Scientist: What is the target?

Colleague: A DUF2218 domain-containing protein from Actinomycetaceae, possibly just one domain of it. Its sequence is MESVAVVATDRAERYGKQLVGHMSRKISGEWTGQSGYLDFNGRGRVELSAGADALKLELTSDDSETERLEEIVGVHLARFGSKDGMSVAWNRKSSEAGTVQGPYSEEDMKAFAEARKARQKA

Scientist: Our 78-residue minibinder starts as SEEEIEREIRRVERQIRRKEREWRRVLAALLDDKGGNAKQLLIQLLRISSQIEFLEYRLRALRIALAFARIARRFGLN

A model of the two together, with the target as the first chain:
């Protein structure tokens, strides 16, 4: 499955660097110049391209992984851009409706912070 | 002291690496899941991401504190 998100932003390079920098500590990925990639354990790959007014994300994965990978990538990116009202909407090659992440309100961001604390503490 | 800050930096770095290993394990489980636990695993993955982000923020603060402590020692302010 191929799925594409074109995220409207005038800070595309900054958000692309932030997303890839955060993720590449955990999975394969690199940002160079105005583009980069993330590789999810060989199960899916996102190519990122920064333009003047948009960050383009191109996901390639097995059909069974597409929704999960859209959400992993989209939630992280929309959280980073929450102050800008960022929304990540995916459009699949099959014309099936892709998922949408964000925009996240201040209340949503507080809920993420509370979920961070929700685990049992030793 | 500089030594205490350096020790805490190493502790936080170890915590980050442990969380990153946990994140990778949860990702692998999420990608292998056949639909039974996918939502729970995704929530867990995102929670671990937030924990790493918090630790990275703490690490940056500790590195700043270390830089100031080294400056203070150099100029005899401590």
């Amino acid at each position: 499955m191929e799925s594409v998100a074109v995220v409207a932003t005038d800070r595309a390079e900054r958000y692309g660097k932030q997303l890839v920098g955060h993720m590449s500590r955990k999975i394969s990925g690199e940002w160079t110049g105005q583009s980069g990639y993330l590789d999810f354990n060989g199960r899916g790959r996102v190519e990122l391209s920064a333009g003047a007014d948009a960050l383009k994300l191109e996901l390639t994965s097995d059909d069974s992984e597409t929704e999960r990978l859209e959400e992993i990538v989209g939630v992280h990116l929309a959280r980073f851009g929450s102050k800008d009202g960022m929304s990540v909407a995916w459009n699949r090659k099959s014309s099936e409706a892709g998922t949408v992440q964000g925009p996240y309100s201040e209340e949503d961001m507080k809920a993420f912070a509370e979920a961070r604390k929700a685990r049992q503490k030793a | 002291s500089e030594e205490e800050i350096e020790r805490e930096i190493r502790r936080v770095e170890r915590q980050i690496r442990r969380k990153e290993r946990e994140w990778r394990r949860v990702l692998a489980a999420l990608l292998d899941d056949k639909g039974g636990n996918a939502k729970q695993l995704l929530i867990q993955l995102l929670r671990i991401s937030s924990q790493i982000e918090f630790l990275e923020y703490r690490l940056r603060a500790l590195r700043i504190a270390l830089a100031f402590a080294r400056i203070a020692r150099r100029f005899g302010l401590n």

Where does it sit?

Colleague: Two binder helices lie against a mostly helical site, where target I27, F40, I72 and V75 are flanked by basic R25, K26, R43, R68 and R79. Every structure and outcome here is a computed prediction, with no laboratory measurement behind it.

Scientist: Would the binder substitution L27->A improve on the starting design?

Colleague: No, it's a predicted setback. In the first helix, leucine rests against target F40, while alanine only grazes target I72, and the pose shifts. Losing hydrophobic bulk probably loosens the fit.

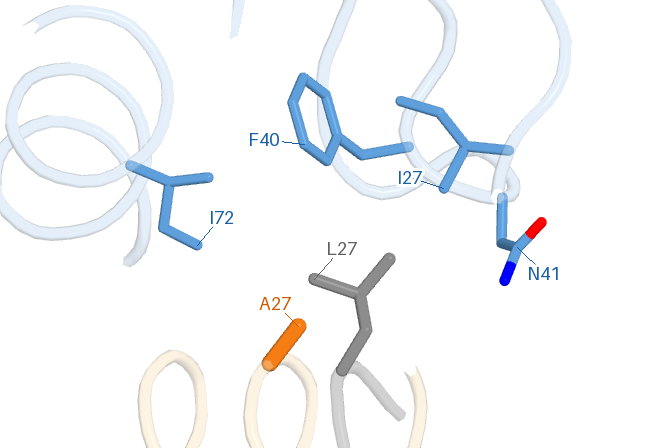
L27->A near target F40 and I72, with the old side chain gray, the new orange and target residues blue. These views use one predicted model apiece and draw its polar contacts as dashes; the text follows the consensus of the predictions, so the two can differ.

Scientist: Are W23->D, S50->D and E56->S tolerated together?

Colleague: No, predicted affinity falls. The aspartates form salt bridges with target K26 and R79, but the tryptophan's packing on target M23 and I27 goes, as does position 56's bridge to target R25. The pose shifts, and the new charge pairs apparently cannot compensate.

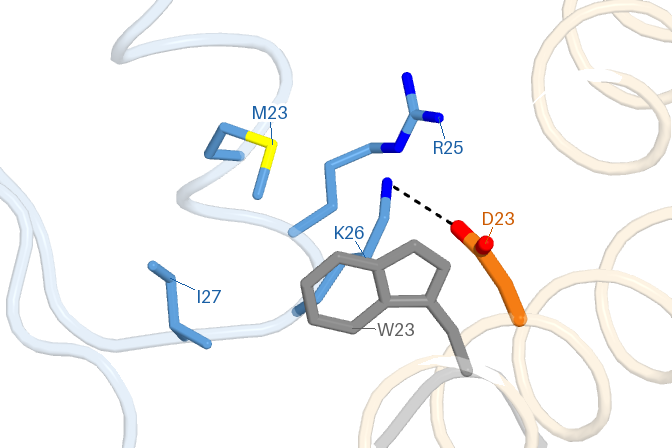
W23->D near target M23, K26 and I27.

Scientist: Does E20->Y improve, impair or maintain binding?

Colleague: It likely impairs it severely. The first helix's glutamate lies against target R25 and K26 and pairs with the arginine. With tyrosine, no reliable pose emerges, suggesting this basic patch needs the glutamate.

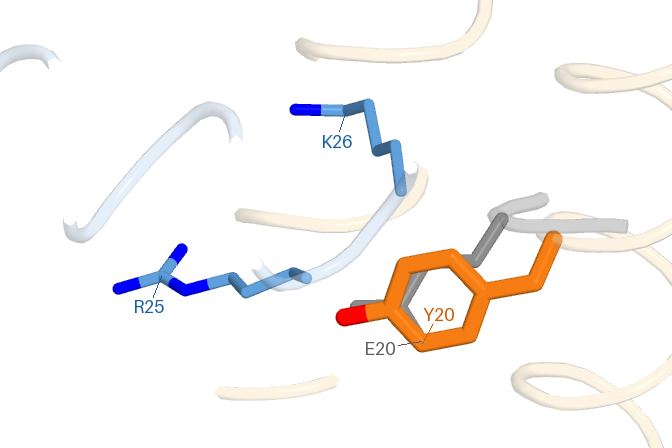
E20->Y near target R25 and K26.

Scientist: Is the effect of D33->F, E53->F and E56->R positive, negative or null?

Colleague: Strongly negative in the prediction, which leaves the placement uncertain. Three acids go: one in the loop near target R68, and two in the second helix that pair with target R79 and R25. Charge complementarity probably suffers.

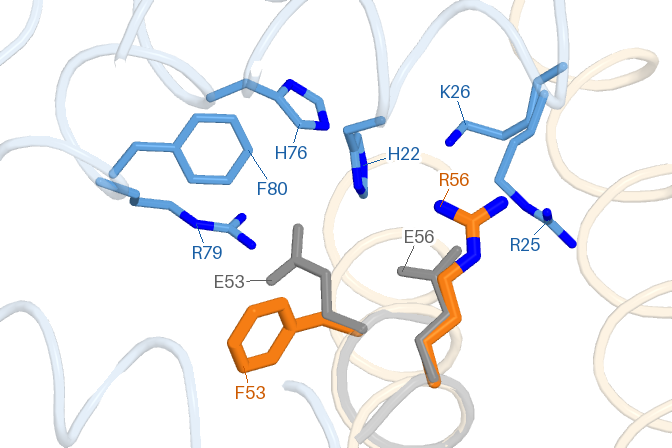
E53->F and E56->R overlaid on the earlier pose, near target R25 and R79.

Scientist: Does a design with A28->Q, I43->F and Q51->R gain or lose affinity?

Colleague: It gains predicted affinity and becomes the running best. Glutamine hydrogen-bonds to target N41, which alanine only brushes. Phenylalanine reaches target A115, where isoleucine has no stable partner. Arginine trades a backbone hydrogen bond with target R116 for packing on target Q120, despite the like charge of target R119 nearby. The credit can't be divided among them.

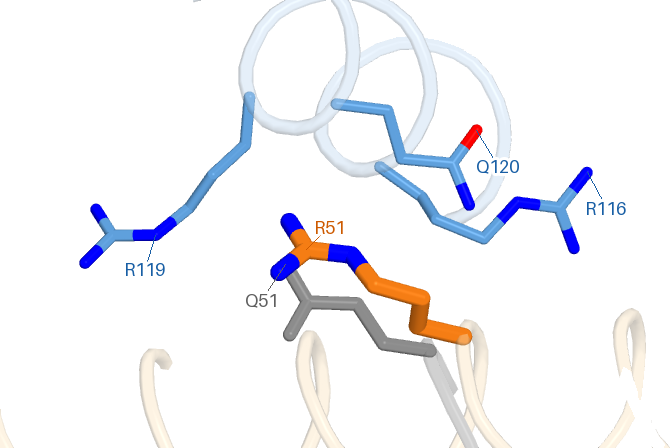
Q51->R near target R116, R119 and Q120.

Scientist: Would adding A38->G, L46->W and R47->N improve our hit?

Colleague: No, a setback is expected. Tryptophan extends the leucine's contacts with target V75 and F112 to R79, Y104 and M109. Asparagine removes a like charge near target R119, and glycine loses a faint touch on target R68. Despite the extra contacts, tryptophan may crowd the interface, or glycine may weaken the second helix.

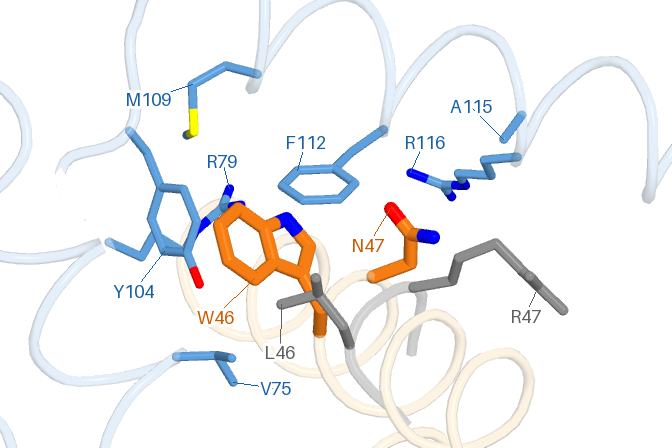
L46->W and R47->N near target V75, F112 and R116.

Scientist: Are S49->D, R51->Q and E53->D tolerated?

Colleague: Yes, with predicted affinity about unchanged, so the running best stays. Binder D49 keeps serine's hydrogen bond to target H76 and adds one to target H22. The shorter D53 loses target H22 and R79, and Q51 loses target Q120. Gains and losses may cancel.

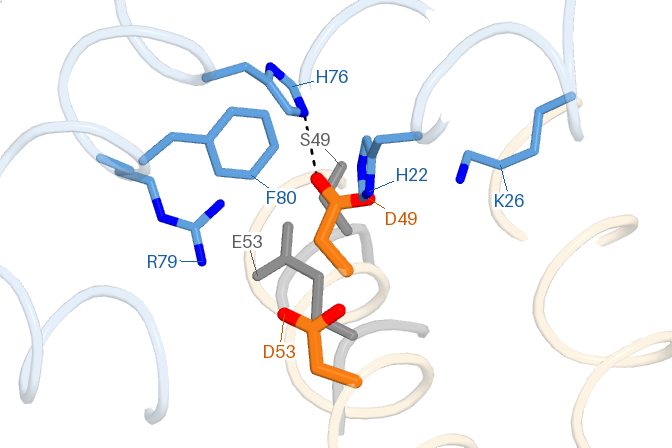
S49->D and E53->D near target H22, H76 and R79.

Scientist: What's your estimate for D33->K?

Colleague: It likely impairs binding greatly. In the running best, this loop aspartate holds target R68 through a salt bridge and a backbone hydrogen bond. Lysine hardly reaches it, plausibly because positive charges repel.

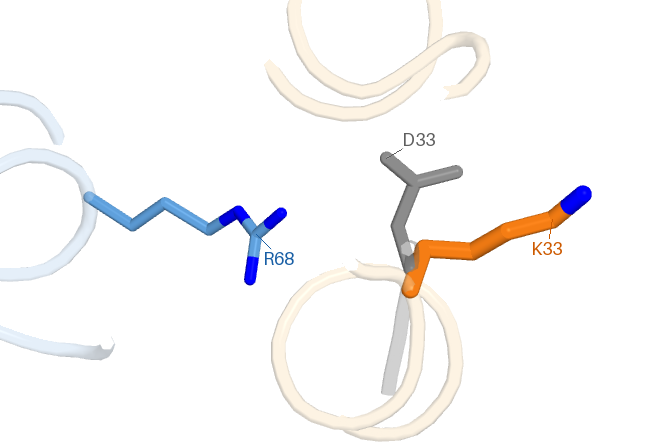
D33->K near target R68.

Scientist: Which way do E20->T, L46->R and R51->D move affinity?

Colleague: The predicted effect is strongly negative, with no dependable pose. The bridge to target R25 loses its acid again, and a charge replaces leucine beside hydrophobic target V75 and F112. Either could outweigh any benefit of an acid near target R119.

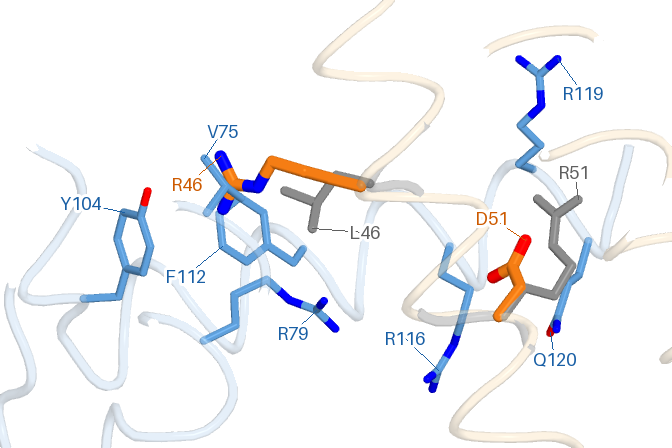
L46->R and R51->D overlaid on the earlier pose, near target V75, F112 and R119.

Scientist: Does S49->Y gain or lose affinity?

Colleague: It loses a great deal of predicted affinity, and the binder can't be placed with confidence. Serine hydrogen-bonds to target H76. Since aspartate fits in an earlier design, tyrosine is probably too large.

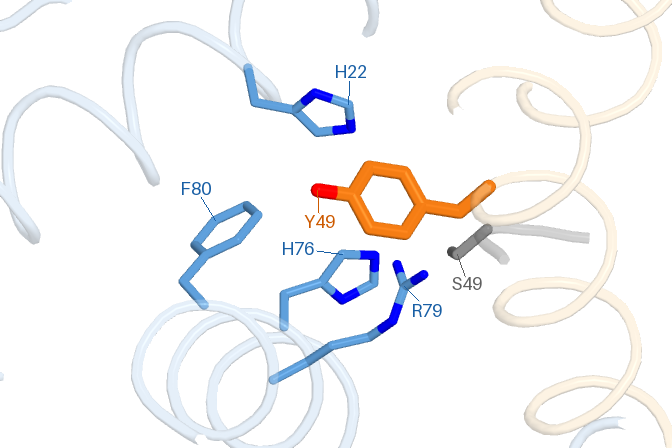
S49->Y near target H22 and H76.

Scientist: Would Q44->E, S49->Y and E53->H together beat the running best?

Colleague: No, that's a large predicted setback, again without a trustworthy pose. Binder Q44 has no lasting contact to lose, while histidine removes the acid paired with target R79. The tyrosine alone could account for the result.

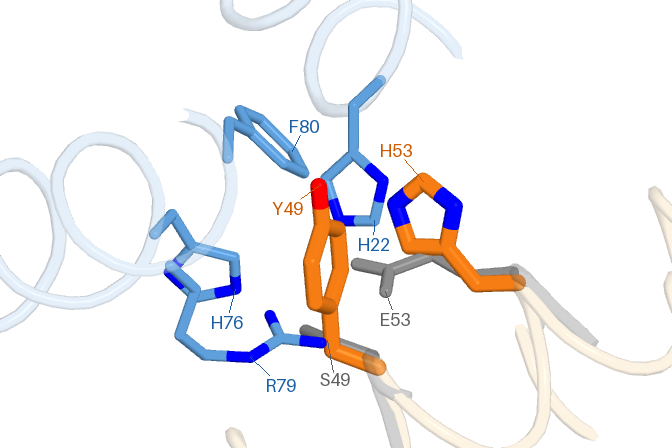
S49->Y and E53->H overlaid on the earlier pose, near target H76 and R79.

Scientist: Can the binder take L27->F, L30->F and L46->Q without losing affinity?

Colleague: No, modelled affinity drops sharply. Binder F27 adds target I27, N41 and I72 to its contacts, while F30 packs against target R68 instead of I72. Glutamine keeps leucine's partners and hydrogen-bonds to target R79, which binder S50 releases. The pose shifts, perhaps to accommodate the rings.

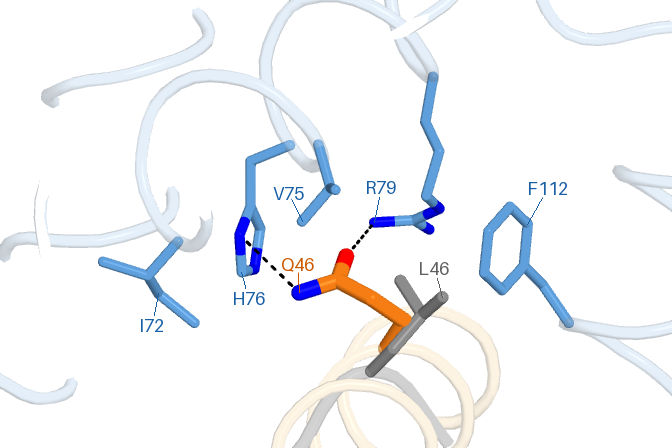
L46->Q near target V75, R79 and F112.

Scientist: Does Q28->D help, hurt or maintain binding?

Colleague: It likely hurts badly. Aspartate keeps the hydrogen bond to target N41, though binder R24 loses one to the backbone of target K26. The contacts don't explain so large a drop.

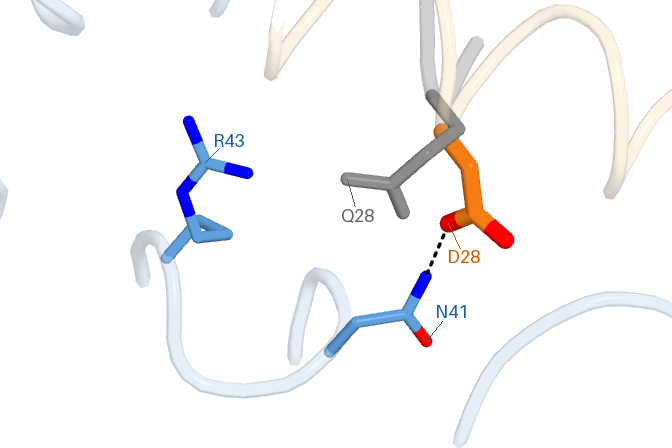
Q28->D near target N41 and R43.

Scientist: What is the effect of I16->D, D33->Y and E53->Y?

Colleague: Strongly negative, as computed. Position 16 only skims target R25 either way. The tyrosines give up salt bridges to target R68 and R79 for glancing contacts, and binder R24 loses its hydrogen bonds to the target backbone. Rings seem poor replacements for these acids.

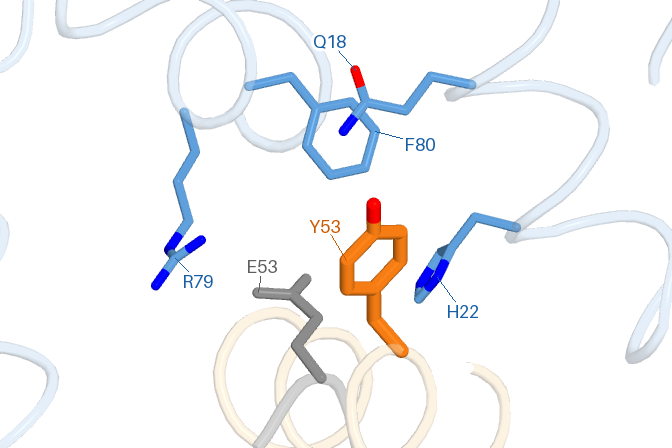
E53->Y near target Q18, H22 and R79.

Scientist: Does L46->S gain or lose affinity?

Colleague: It gains predicted affinity and is carried forward. Serine keeps target F112 but lets go of V75, which binder L42 picks up. Binder F43 and L45 gain target A111 and H76, although binder L27 loses target F40 and binder S50 loses its bond to target R79. A smaller side chain may let the second helix settle better.

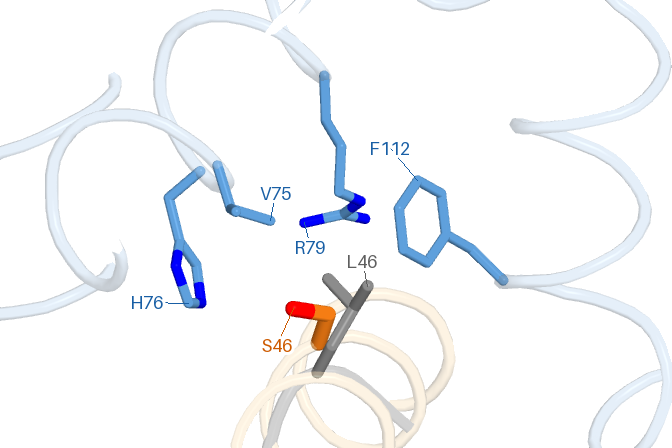
L46->S near target V75 and F112.

Scientist: Would swapping that design for one with E20->D, L30->S and E53->D be an improvement?

Colleague: No, a major setback is predicted, with no convincing pose. The shorter acids may not reach target R25 and R79, and serine offers little to hydrophobic target I72. Binder D53 appears in an earlier neutral design, so I suspect the other two more.

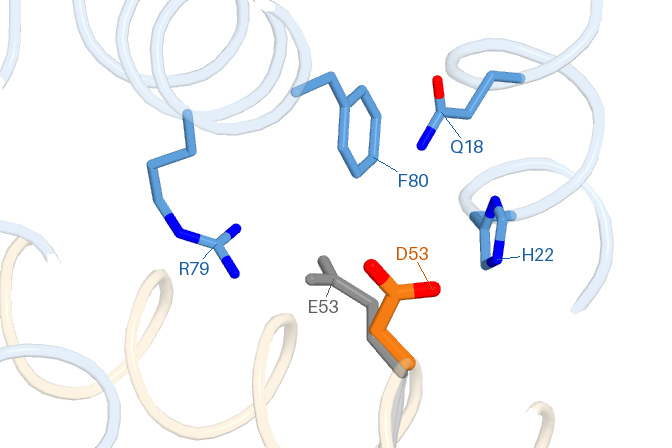
E53->D overlaid on the earlier pose, near target H22 and R79.

Scientist: Are L42->A, E53->R and F54->L tolerated?

Colleague: No, much of the predicted affinity is lost, and the binder adopts a different pose. Alanine gives up leucine's packing on target E71, I72 and V75. Arginine replaces the acid paired with target R79 and finds no steady partner, while position 54 has none either way. Lost packing and repulsion could both contribute.

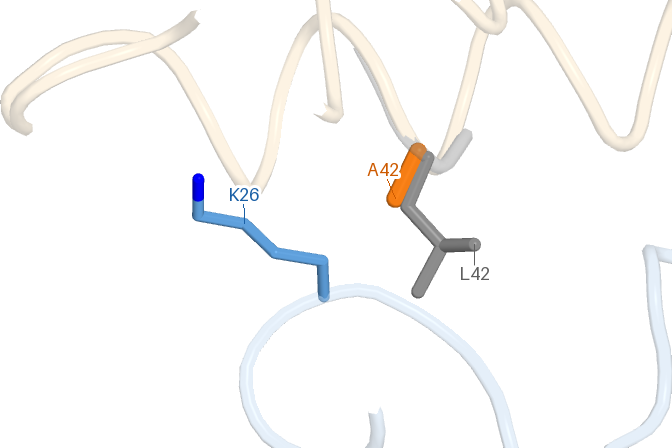
L42->A near target K26, with the old binder overlaid on the new pose.

Scientist: How would you expect K39->R, L45->I and R47->Y to affect binding?

Colleague: They likely impair it greatly. Position 39 stays without a stable contact. Isoleucine keeps target H76 but loses I72, perhaps through its different branching, and tyrosine rests on target R116 instead of F112. Binder Q28 also loses its bond to target N41.

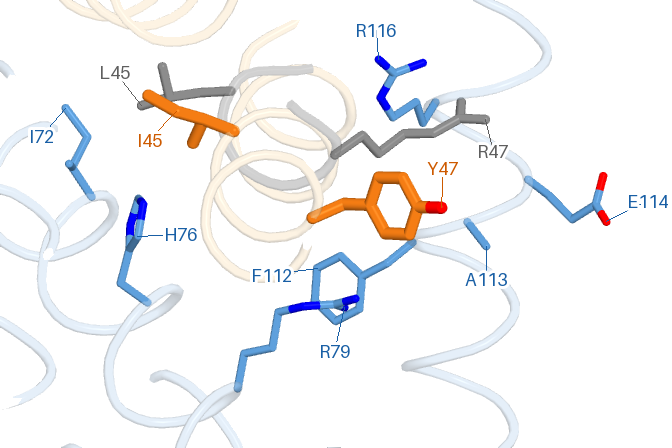
R47->Y and L45->I near target I72, H76, F112 and R116.

Scientist: Which design is best overall?

Colleague: The one carrying A28->Q, I43->F, L46->S and Q51->R. It has a confident modelled interface and is predicted to be far better than the start: SEEEIEREIRRVERQIRRKEREWRRVLQALLDDKGGNAKQLLFQLSRISSRIEFLEYRLRALRIALAFARIARRFGLN

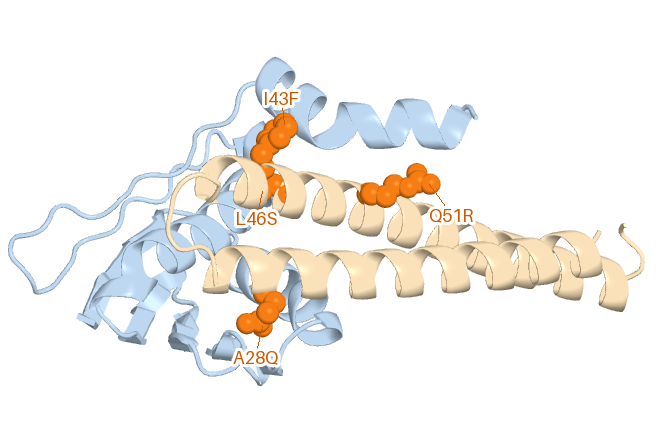
The final complex, with the target pale blue, the binder pale orange and changed side chains as orange spheres.

Scientist: So what does this target want from a binder?

Colleague: The predictions favor acids facing its basic residues: binder E20 and E56 at target R25, D32 at R43, D33 near R68 and E53 at R79. Single substitutions support E20 and D33 most directly, while E53 can be shortened in one combination.

They also favor hydrophobic packing: binder W23 on target K26 and I27, leucines 30, 42 and 45 around target I72, and F43 by target F112. Binder position 27 does best as leucine and 28 as glutamine, while 46 and 49 suit small polar side chains.

They argue against tyrosine at binder 20 or 49, lysine at 33, aspartate at 28, and adding bulk just to make more contacts.